The antibody Fv covers an acidic surface of a bacterial Imm33 domain-containing immunity protein, where a loop mixing hydrophobic and charged side chains lies beside several strands. All structures and effects on binding here are a model's presumably reasonable guesses, and none has been measured.

Target: MAKKIFKLSADEIVSFVPGYGGCIASDRITVDGAPVGYMYRDAPFRPEDSGWCFLAGDEDEAYMADETKHEVYDVNTIANYDPDIVPFLDAEEGSHFARDEDGIFQPVEEDDEEEGDD

Starting design: VH: QVQLVQSGAEVRKPGASVTVSCKTSGYNSSRRPIVWVRQAPGQGLEWMGVILPYRDLTYFAQKFKGRVTLTRDTSTSTVFMELSSLRSDDTAIYYCARPDYSKDEDGEDKYKVFWGQGTLVTVSS VL: DIVMTQSPLSLPVTPGEAASISCRSSQSPDPQTVEPPVDWYLQKPGQSPQLLIYLDSTRATGVPHRFSGSGSGTEFTLKISRVEAEDVGVYYCMQMFPIQTFGQGTKVEIK

Structure prediction before any mutation:
């Protein structure tokens, strides 16, 4: 099984938003170095799970279905990859955010985004 | 209280597909993951996959990739597991399960796992 | 996929005797990823599995205090301080990452 080469080394990860718990993030962020483009707070499996999922936003269906393209991280780790997530970390379960055309995270509706508005 | 009710037993021939449904009912309106686990006769528990509630993100054990599909109908609170290209060693009881995390009135974490009753799928020629 | 290896696979016990089940994870540590904790399940004969222990050591609601879990890293242990007849069944450890993986099971039975 091939070992991943992360964009940041362990020495580059600093503690600045500890205590949010675990999250799922795609390799697009941690391996390829893309910024977070879509994030949402899912239902946690367990108490140590923050429920957060972080995506670049360009993952196709095959990428999303490939579990080897995702890992569990501390939320703090993903904040080191993209600090723009930090103001949103206290959002409630079910919250969804995507970047607007200026690159600023905005709340989005789960169903409205997925239904393919023209 | 949350209850998971699965569809009834199925018999299939090798090469066919089967769909098992898992309907969630009960008080708690929070969305939760639905996990699928099977158990062949005389064998241990085998994790198959999970569907997450907000984007229907799915993860599958390597053994089942390409053969299993999980879908959700939110209007009926039902998850469907389809297993294709059936083989005789797919004969098993198939369970759905719902891990359910919450906090109580005192702020203490509560974690429960609700299980469906199981669905026997028999694959024979 | 993670492999969870349980020992022993069969555990005959006398009522009142202590029992211990170990579980080893094949997961390789990585400083940037989180090591998921271990849960323990009991499947009594003819029943669906039931959660006993989660987060390595936390008893699920209604689970007697004679059940305890411990461990970290890749080594985890479930202990039953005084086995009772109702404790008969198959015990499974399970770890999530993001795929859940069960151990092979340990059959506990009265001898």
């Amino acid at each position: 099984m091939a070992k991943k080469i992360f964009k940041l080394s362990a020495d580059e990860i600093v503690s600045f938003v500890p205590g949010y718990g675990g999250c799922i993030a795609s390799d697009r962020i941690t391996v390829d170095g893309a910024p977070v483009g879509y994030m949402y707070r899912d239902a946690p499996f367990r108490p140590e799970d923050s429920g957060w999922c972080f995506l670049a936003g360009d993952e196709d269906e095959a990428y999303m279905a490939d579990e080897t393209k995702h890992e569990v991280y501390d939320v703090n780790t993903i904040a080191n990859y993209d600090p723009d997530i930090v103001p949103f970390l206290d959002a409630e379960e079910g919250s969804h955010f995507a970047r607007d055309e200026d690159g600023i995270f905005q709340p989005v509706e789960e169903d409205d985004e997925e239904e393919g508005d023209d | 209280q949350v209850q998971l009710v699965q569809s009834g037993a199925e018999v299939r021939k090798p090469g066919a597909s089967v769909t098992v449904s898992c309907k969630t009912s009960g008080y708690n309106s929070s969305r939760r993951p639905i996990v699928w686990v099977r158990q062949a006769p005389g064998q241990g528990l085998e994790w198959m996959g999970v569907i997450l509630p907000y984007r229907d993100l799915t993860y599958f054990a390597q053994k089942f990739k390409g053969r299993v599909t999980l879908t959700r109908d939110t209007s009926t609170s039902t998850v469907f597991m389809e297993l294709s290209s059936l083989r005789s060693d797919d004969t098993a009881i198939y369970y759905c399960a719902r891990p359910d995390y919450s906090k109580d009135e005192d702020g203490e974490d509560k974690y429960k796992v609700f299980w469906g009753q199981g669905t026997l799928v028999t694959v024979s020629s | 996929d993670i492999v969870m290896t349980q020992s022993p696979l069969s555990l005959p016990v006398t009522p009142g005797e202590a029992a211990s089940i170990s579980c080893r994870s094949s997961q390789s540590p990585d400083p940037q990823t989180v090591e998921p904790p271990v849960d323990w399940y009991l499947q009594k004969p003819g029943q669906s599995p039931q959660l006993l222990i989660y987060l390595d050591s936390t008893r699920a609601t209604g689970v007697p205090h004679r059940f305890s879990g411990s461990g970290s890293g890749t080594e985890f242990t479930l202990k039953i301080s005084r086995v009772e007849a109702e404790d008969v069944g198959v015990y499974y450890c399970m770890q999530m990452f993001p795929i859940q993986t069960f151990g092979q099971g340990t059959k506990v039975e009265i001898k």

Each chain is numbered sequentially. HC and LC mark the binder's heavy and light chains, and unprefixed residues belong to the target. Each mutant is built on and compared with the reference, the best design so far.

## LC Y54F

Framework residue LC Tyr54 rests against Pro47. Removing its hydroxyl is predicted to diminish binding. The mutant cannot be placed reliably, and the original contacts do not explain why the hydroxyl would matter.

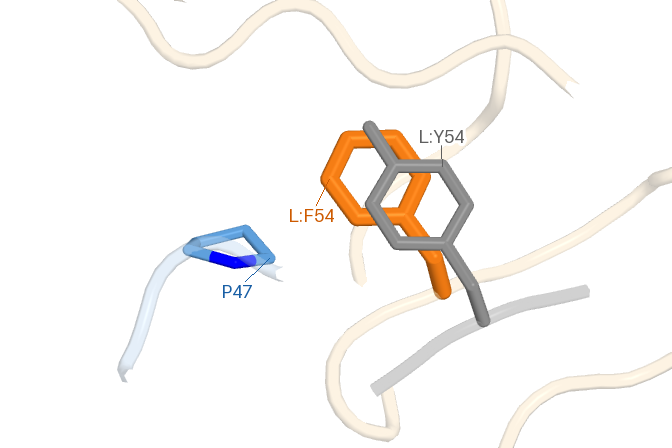
LC Y54F near Pro47, with the old side chain gray, the new one orange and target residues blue. Here and below, any dashes link polar atoms that lie close in one sampled model; a bond that most other predictions lack is treated as absent in the text.

## HC P53N

HC Pro53, in CDR-H2, touches Asp42. Asparagine scores above it, and this mutant becomes the reference. The Asp42 contact persists, while HC Arg55 gains a salt bridge to Glu113 and HC Arg32 loses one to Glu93. Releasing proline's backbone constraint may let the loop settle better.

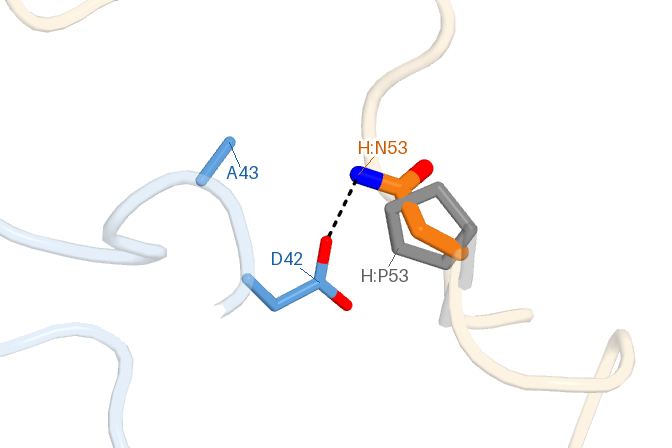
HC P53N near Asp42 and Ala43.

## LC L55M

LC Leu55, in CDR-L2, lies against Glu48. Methionine scores about level, so leucine stays. The new side chain also reaches Pro47, but HC contacts with Asp42 and Glu113 disappear, perhaps offsetting that gain.

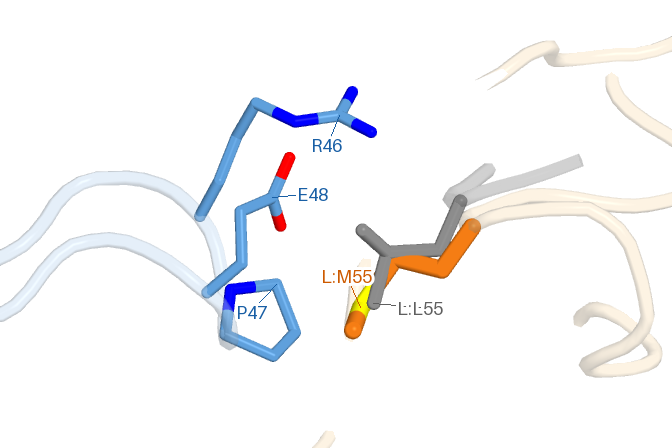
LC L55M near Arg46, Pro47 and Glu48.

## HC Y111N and LC D30E

HC Tyr111, in CDR-H3, covers Arg46 and Pro47, while LC Asp30, in CDR-L1, meets Phe6. The pair is expected to reduce affinity sharply, and no dependable pose emerges. Losing the aromatic cover is a plausible cause, though either mutation could be responsible.

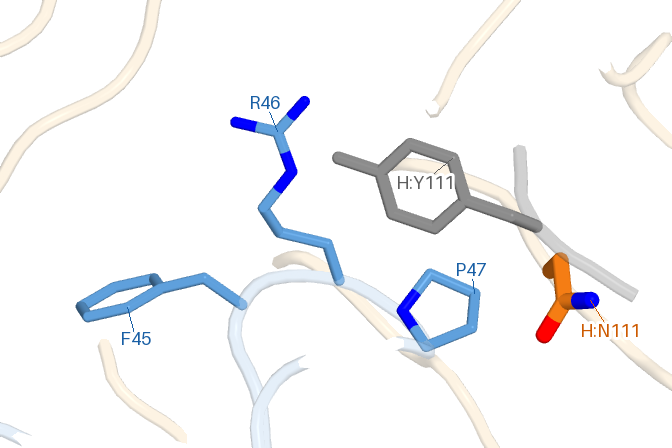
HC Y111N near Phe45, Arg46 and Pro47.

## HC N53K/Y54V

HC Asn53 touches Asp42, and HC Tyr54 touches the target's Leu55. The calculation disfavors this double mutant. Its placement is uncertain, so nothing shows whether lysine finds an acidic partner or valine is too small.

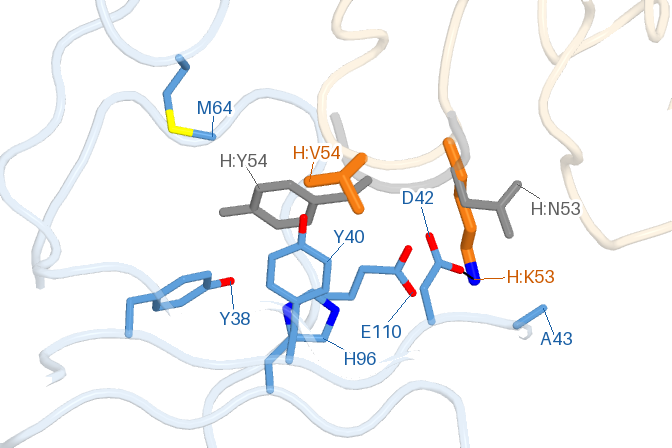
HC N53K/Y54V near Tyr38, Tyr40, Asp42, Ala43 and Met64.

## LC M96G

LC Met96, in CDR-L3, presses against Arg46. Glycine is predicted to boost binding greatly and enters the reference. It only grazes Arg46 and Glu48, but HC Leu52 regains Phe45, the HC Arg32 bridge to Glu93 returns, and LC Gln32 trades a hydrogen bond to Leu8 for a backbone bond to Asp74. Removing the side chain probably relieves crowding or lets CDR-L3 reshape.

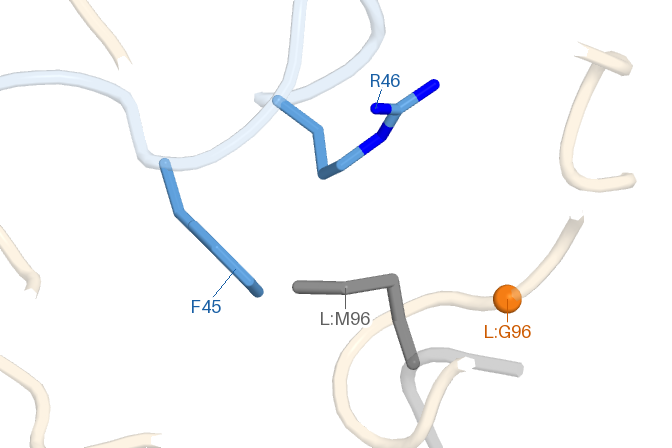
LC M96G near Phe45 and Arg46.

## LC F97E

LC Phe97, in CDR-L3, nestles among Gly22, Phe45, Arg46, Glu48, Asp49 and Val72. The glutamate mutant is far inferior by the score. Its carboxylate sits close to Asp49, the pose shifts, and HC Val35, Val50 and Leu52 lose Phe45. Charge repulsion likely compounds the loss of the ring.

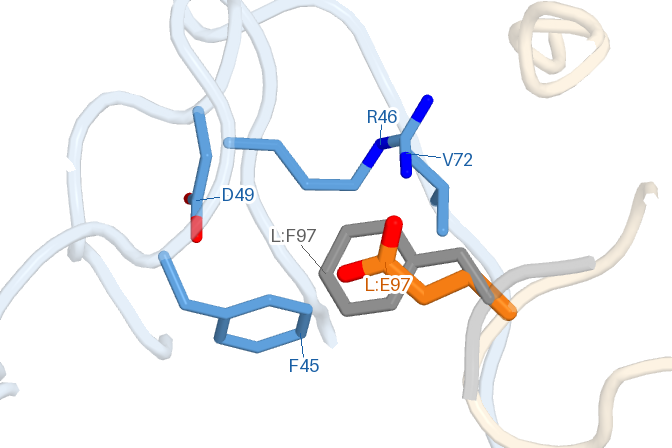
LC F97E near Phe45, Arg46, Asp49 and Val72, with the old binder laid onto the new pose.

## HC N53L/T58N

In CDR-H2, HC Asn53 now only brushes Asp42 and Ala43, and HC Thr58 skims Glu67. This mutant scores below the reference. Leucine makes slight contact with Asp42, asparagine finds no consistent partner, and HC Leu57 loses His70. The loop may sit less well, through either mutation.

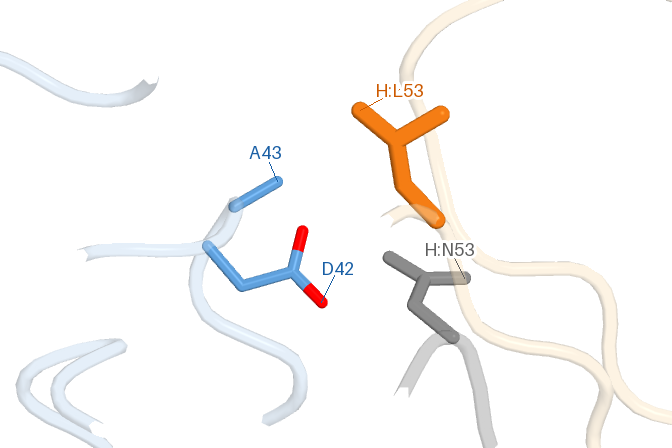
HC N53L near Asp42 and Ala43.

## HC P33A and LC P98A

HC Pro33, in CDR-H1, meets Phe45, and LC Pro98, in CDR-L3, meets Val72. Predicted binding is essentially unchanged, and the prolines stay. HC Ala33 keeps Phe45, while LC Ala98 lightly touches Phe45 and Val72, suggesting that small nonpolar side chains suffice here.

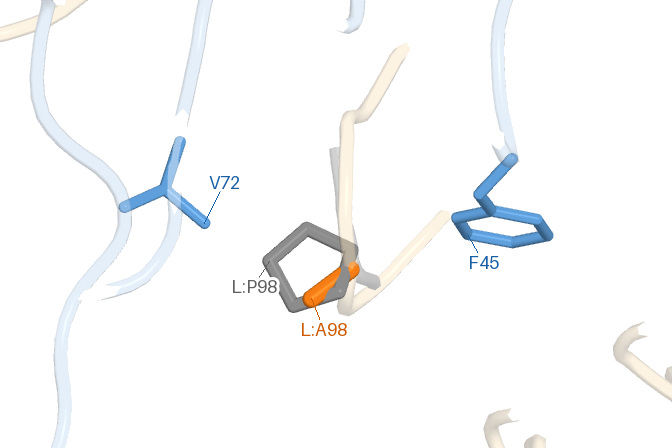
LC P98A near Phe45 and Val72.

## LC V34Y/Q100W

LC Val34, in CDR-L1, contacts Gly22 and Glu48, and LC Gln100, in CDR-L3, contacts Phe45. The calculation strongly disfavors the two aromatics. Tryptophan keeps Phe45 and tyrosine extends to Val72, Tyr73 and Asp74, but LC Gln32 and Thr33 lose hydrogen bonds to Asp74, Thr77 and Val72. The added bulk may displace CDR-L1, despite the wider contact.

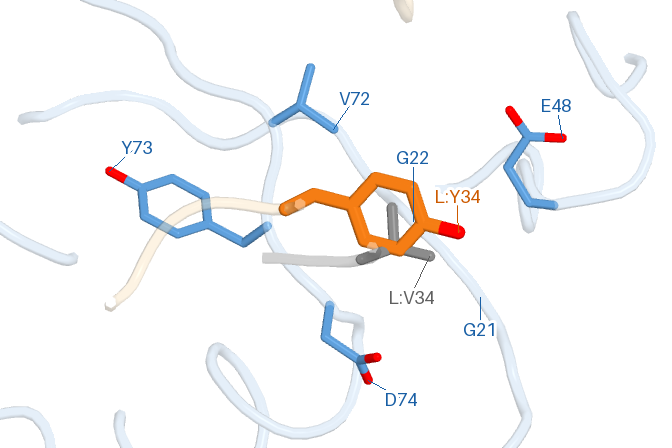
LC V34Y near Gly21, Gly22, Glu48, Val72, Tyr73 and Asp74.

## HC V50P and LC Y54D

HC Val50, in CDR-H2, lies against Phe45, and LC Tyr54 against Pro47. Together these mutations are predicted to diminish binding severely. Proline loses steady contact, aspartate hardly reaches Pro47, and HC Val35 also leaves Phe45. Both changes strip nonpolar cover from the same target loop, a likely shared cause.

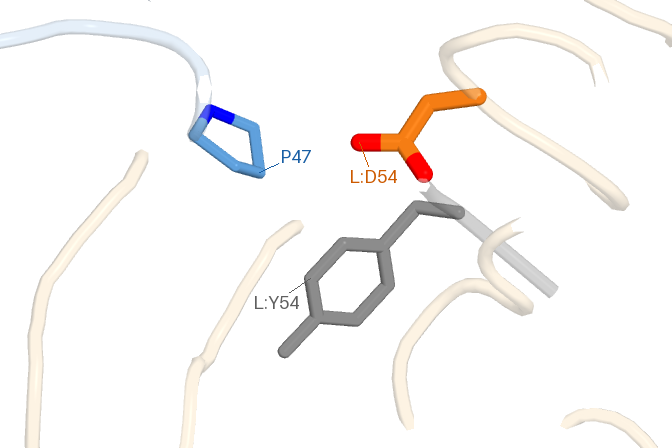
LC Y54D near Pro47.

## HC N53M/T58R

HC Asn53 has only glancing contact with Asp42 and Ala43, as does HC Thr58 with Glu67. The mutant scores much like the reference, which is kept. Methionine sits more firmly against Asp42 and Ala43, but arginine forms no salt bridge with Glu67. Both positions appear to tolerate long side chains.

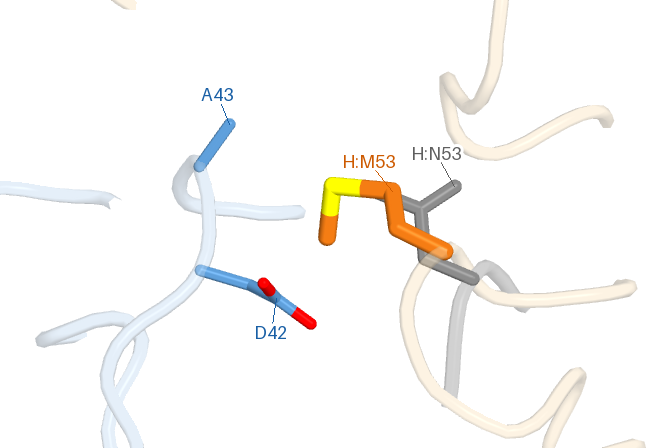
HC N53M near Asp42 and Ala43.

## LC F97H

LC Phe97 spans Gly22, Val72 and much of the loop from Phe45 to Asp49. Histidine is expected to reduce affinity substantially. It keeps Phe45, Arg46 and Val72 and hydrogen-bonds to Asp49, but loses Gly22 and Glu48. Taken with the glutamate mutant, this suggests that the site needs a full hydrophobic ring more than a polar partner.

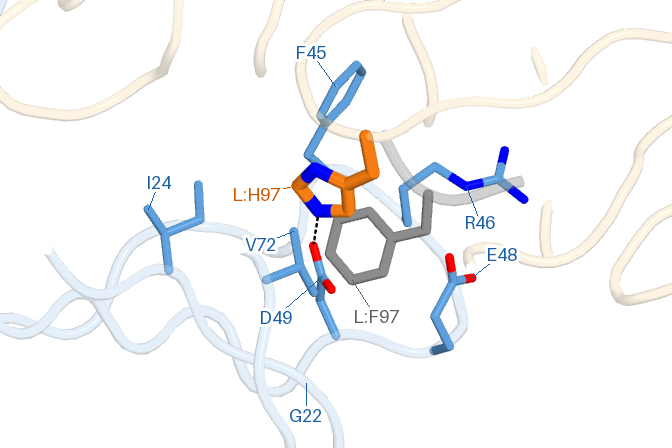
LC F97H near Gly22, Phe45, Arg46, Glu48, Asp49 and Val72.

## LC Q32E

LC Gln32, in CDR-L1, touches Phe6 and uses its backbone to hydrogen-bond with Asp74 and Thr77. Glutamate scores far below it. The new residue contacts Phe6 and Tyr73, but both bonds vanish, as does the one from LC Thr33 to Val72. Negative charge near this acidic surface probably pulls the loop out of position.

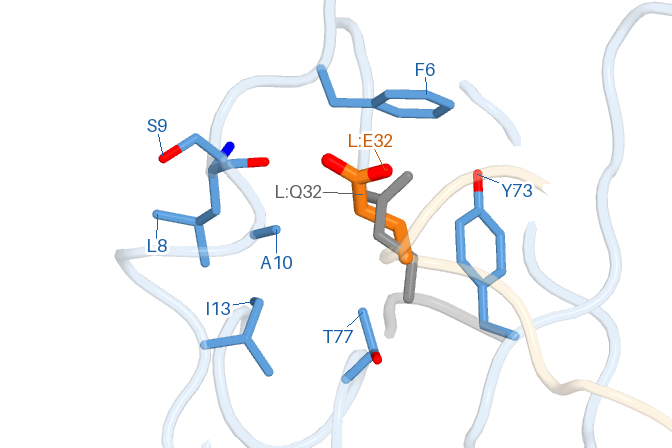
LC Q32E near Phe6, Leu8, Ala10, Tyr73 and Thr77.

## LC D39L

LC Asp39, in CDR-L1, forms a salt bridge with Arg46. The leucine mutant is markedly inferior by the score. Leucine makes no lasting target contact, and HC Tyr111 loses its hydrogen bond to Arg46. The arginine's charge is presumably left poorly compensated within the interface.

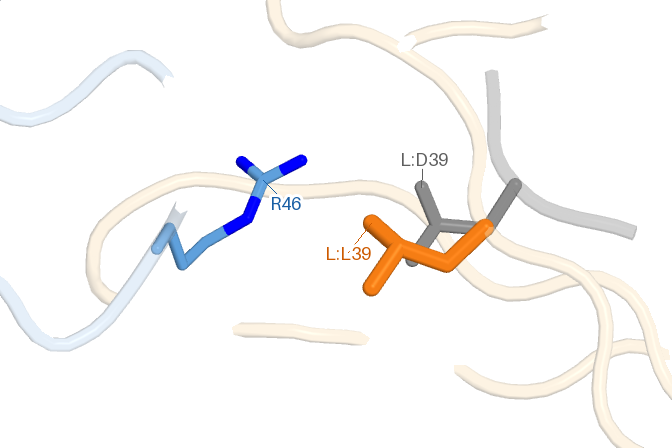
LC D39L near Arg46.

## LC Q100F

LC Gln100 borders Phe45. Phenylalanine is disfavored by the calculation. It touches both Phe45 and Arg46, but LC Phe97 loses Glu48, and HC Arg32 loses Ala43 and Glu93. A ring here may crowd the target loop, which would also fit the tryptophan-containing mutant.

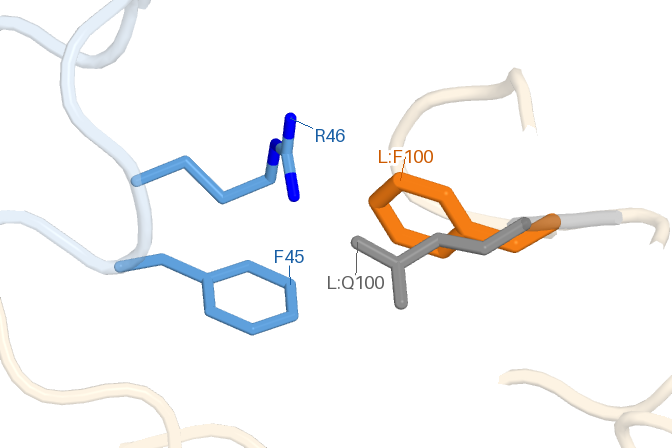
LC Q100F near Phe45 and Arg46.

## HC Y54H/L57F

In CDR-H2, HC Tyr54 now contacts Ile24, Tyr40, Cys53, Met64 and His70, hydrogen-bonding to the last, while HC Leu57 touches Ala65, Glu67 and His70. The pair is expected to enhance affinity and is carried forward. HC Phe57 takes over Ile24, Cys53, Met64 and His70, while HC His54 keeps Tyr40 and bonds through its backbone to Asp42. HC Asn53 gains a hydrogen bond to Ala43, and HC Arg55 a salt bridge to Asp111. Phenylalanine may suit this largely hydrophobic patch once histidine makes room, but neither mutation is tested alone.

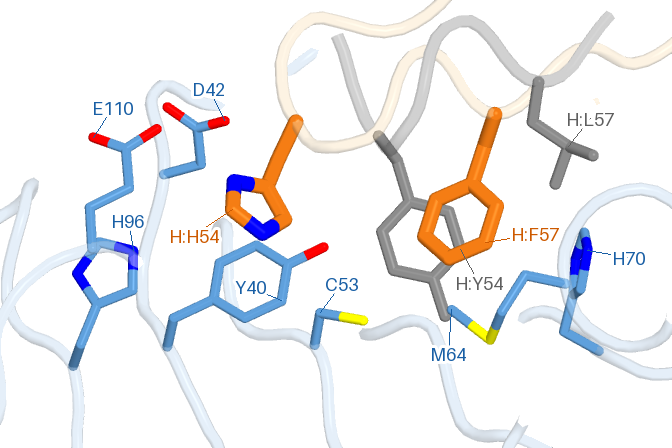
HC Y54H/L57F near Tyr40, Asp42, Cys53, Met64 and His70.

## The resulting design

The best design carries HC P53N/Y54H/L57F and LC M96G. It scores far above the starting design, with a confidently predicted interface.

Final design: VH: QVQLVQSGAEVRKPGASVTVSCKTSGYNSSRRPIVWVRQAPGQGLEWMGVILNHRDFTYFAQKFKGRVTLTRDTSTSTVFMELSSLRSDDTAIYYCARPDYSKDEDGEDKYKVFWGQGTLVTVSS VL: DIVMTQSPLSLPVTPGEAASISCRSSQSPDPQTVEPPVDWYLQKPGQSPQLLIYLDSTRATGVPHRFSGSGSGTEFTLKISRVEAEDVGVYYCMQGFPIQTFGQGTKVEIK

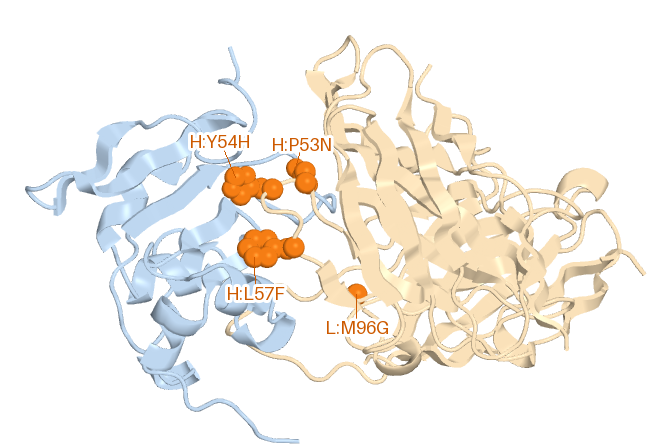
The final complex, with the target pale blue, the binder pale orange and side chains that differ from the start as orange spheres.

## What the target wants

The predictions favor enclosing the loop from Phe45 to Asp49. Phe45 is surrounded by nonpolar HC residues 33, 35, 50, 52 and 99, and Pro47 by HC Tyr101, HC Tyr111 and LC Tyr54, which does best with its hydroxyl intact. The clearest preferences are an acid at LC 39 for Arg46, phenylalanine at LC 97 and glycine over methionine at LC 96.

On one flank, the predictions favor neutral LC Gln32 and intact CDR-L1 hydrogen bonds to Val72, Asp74 and Thr77. On the other, they favor asparagine over proline at HC 53, and HC His54 paired with HC Phe57, whose ring covers the patch around Ile24 and Met64. Basic HC residues 31, 55 and 65 meet peripheral acids, though their contribution is untested.

The calculations argue against negative charge at LC 32 or 97, a polar ring at LC 97, and aromatic bulk at LC 100. Extra contacts at one position do not help the score when neighboring loops lose their hold.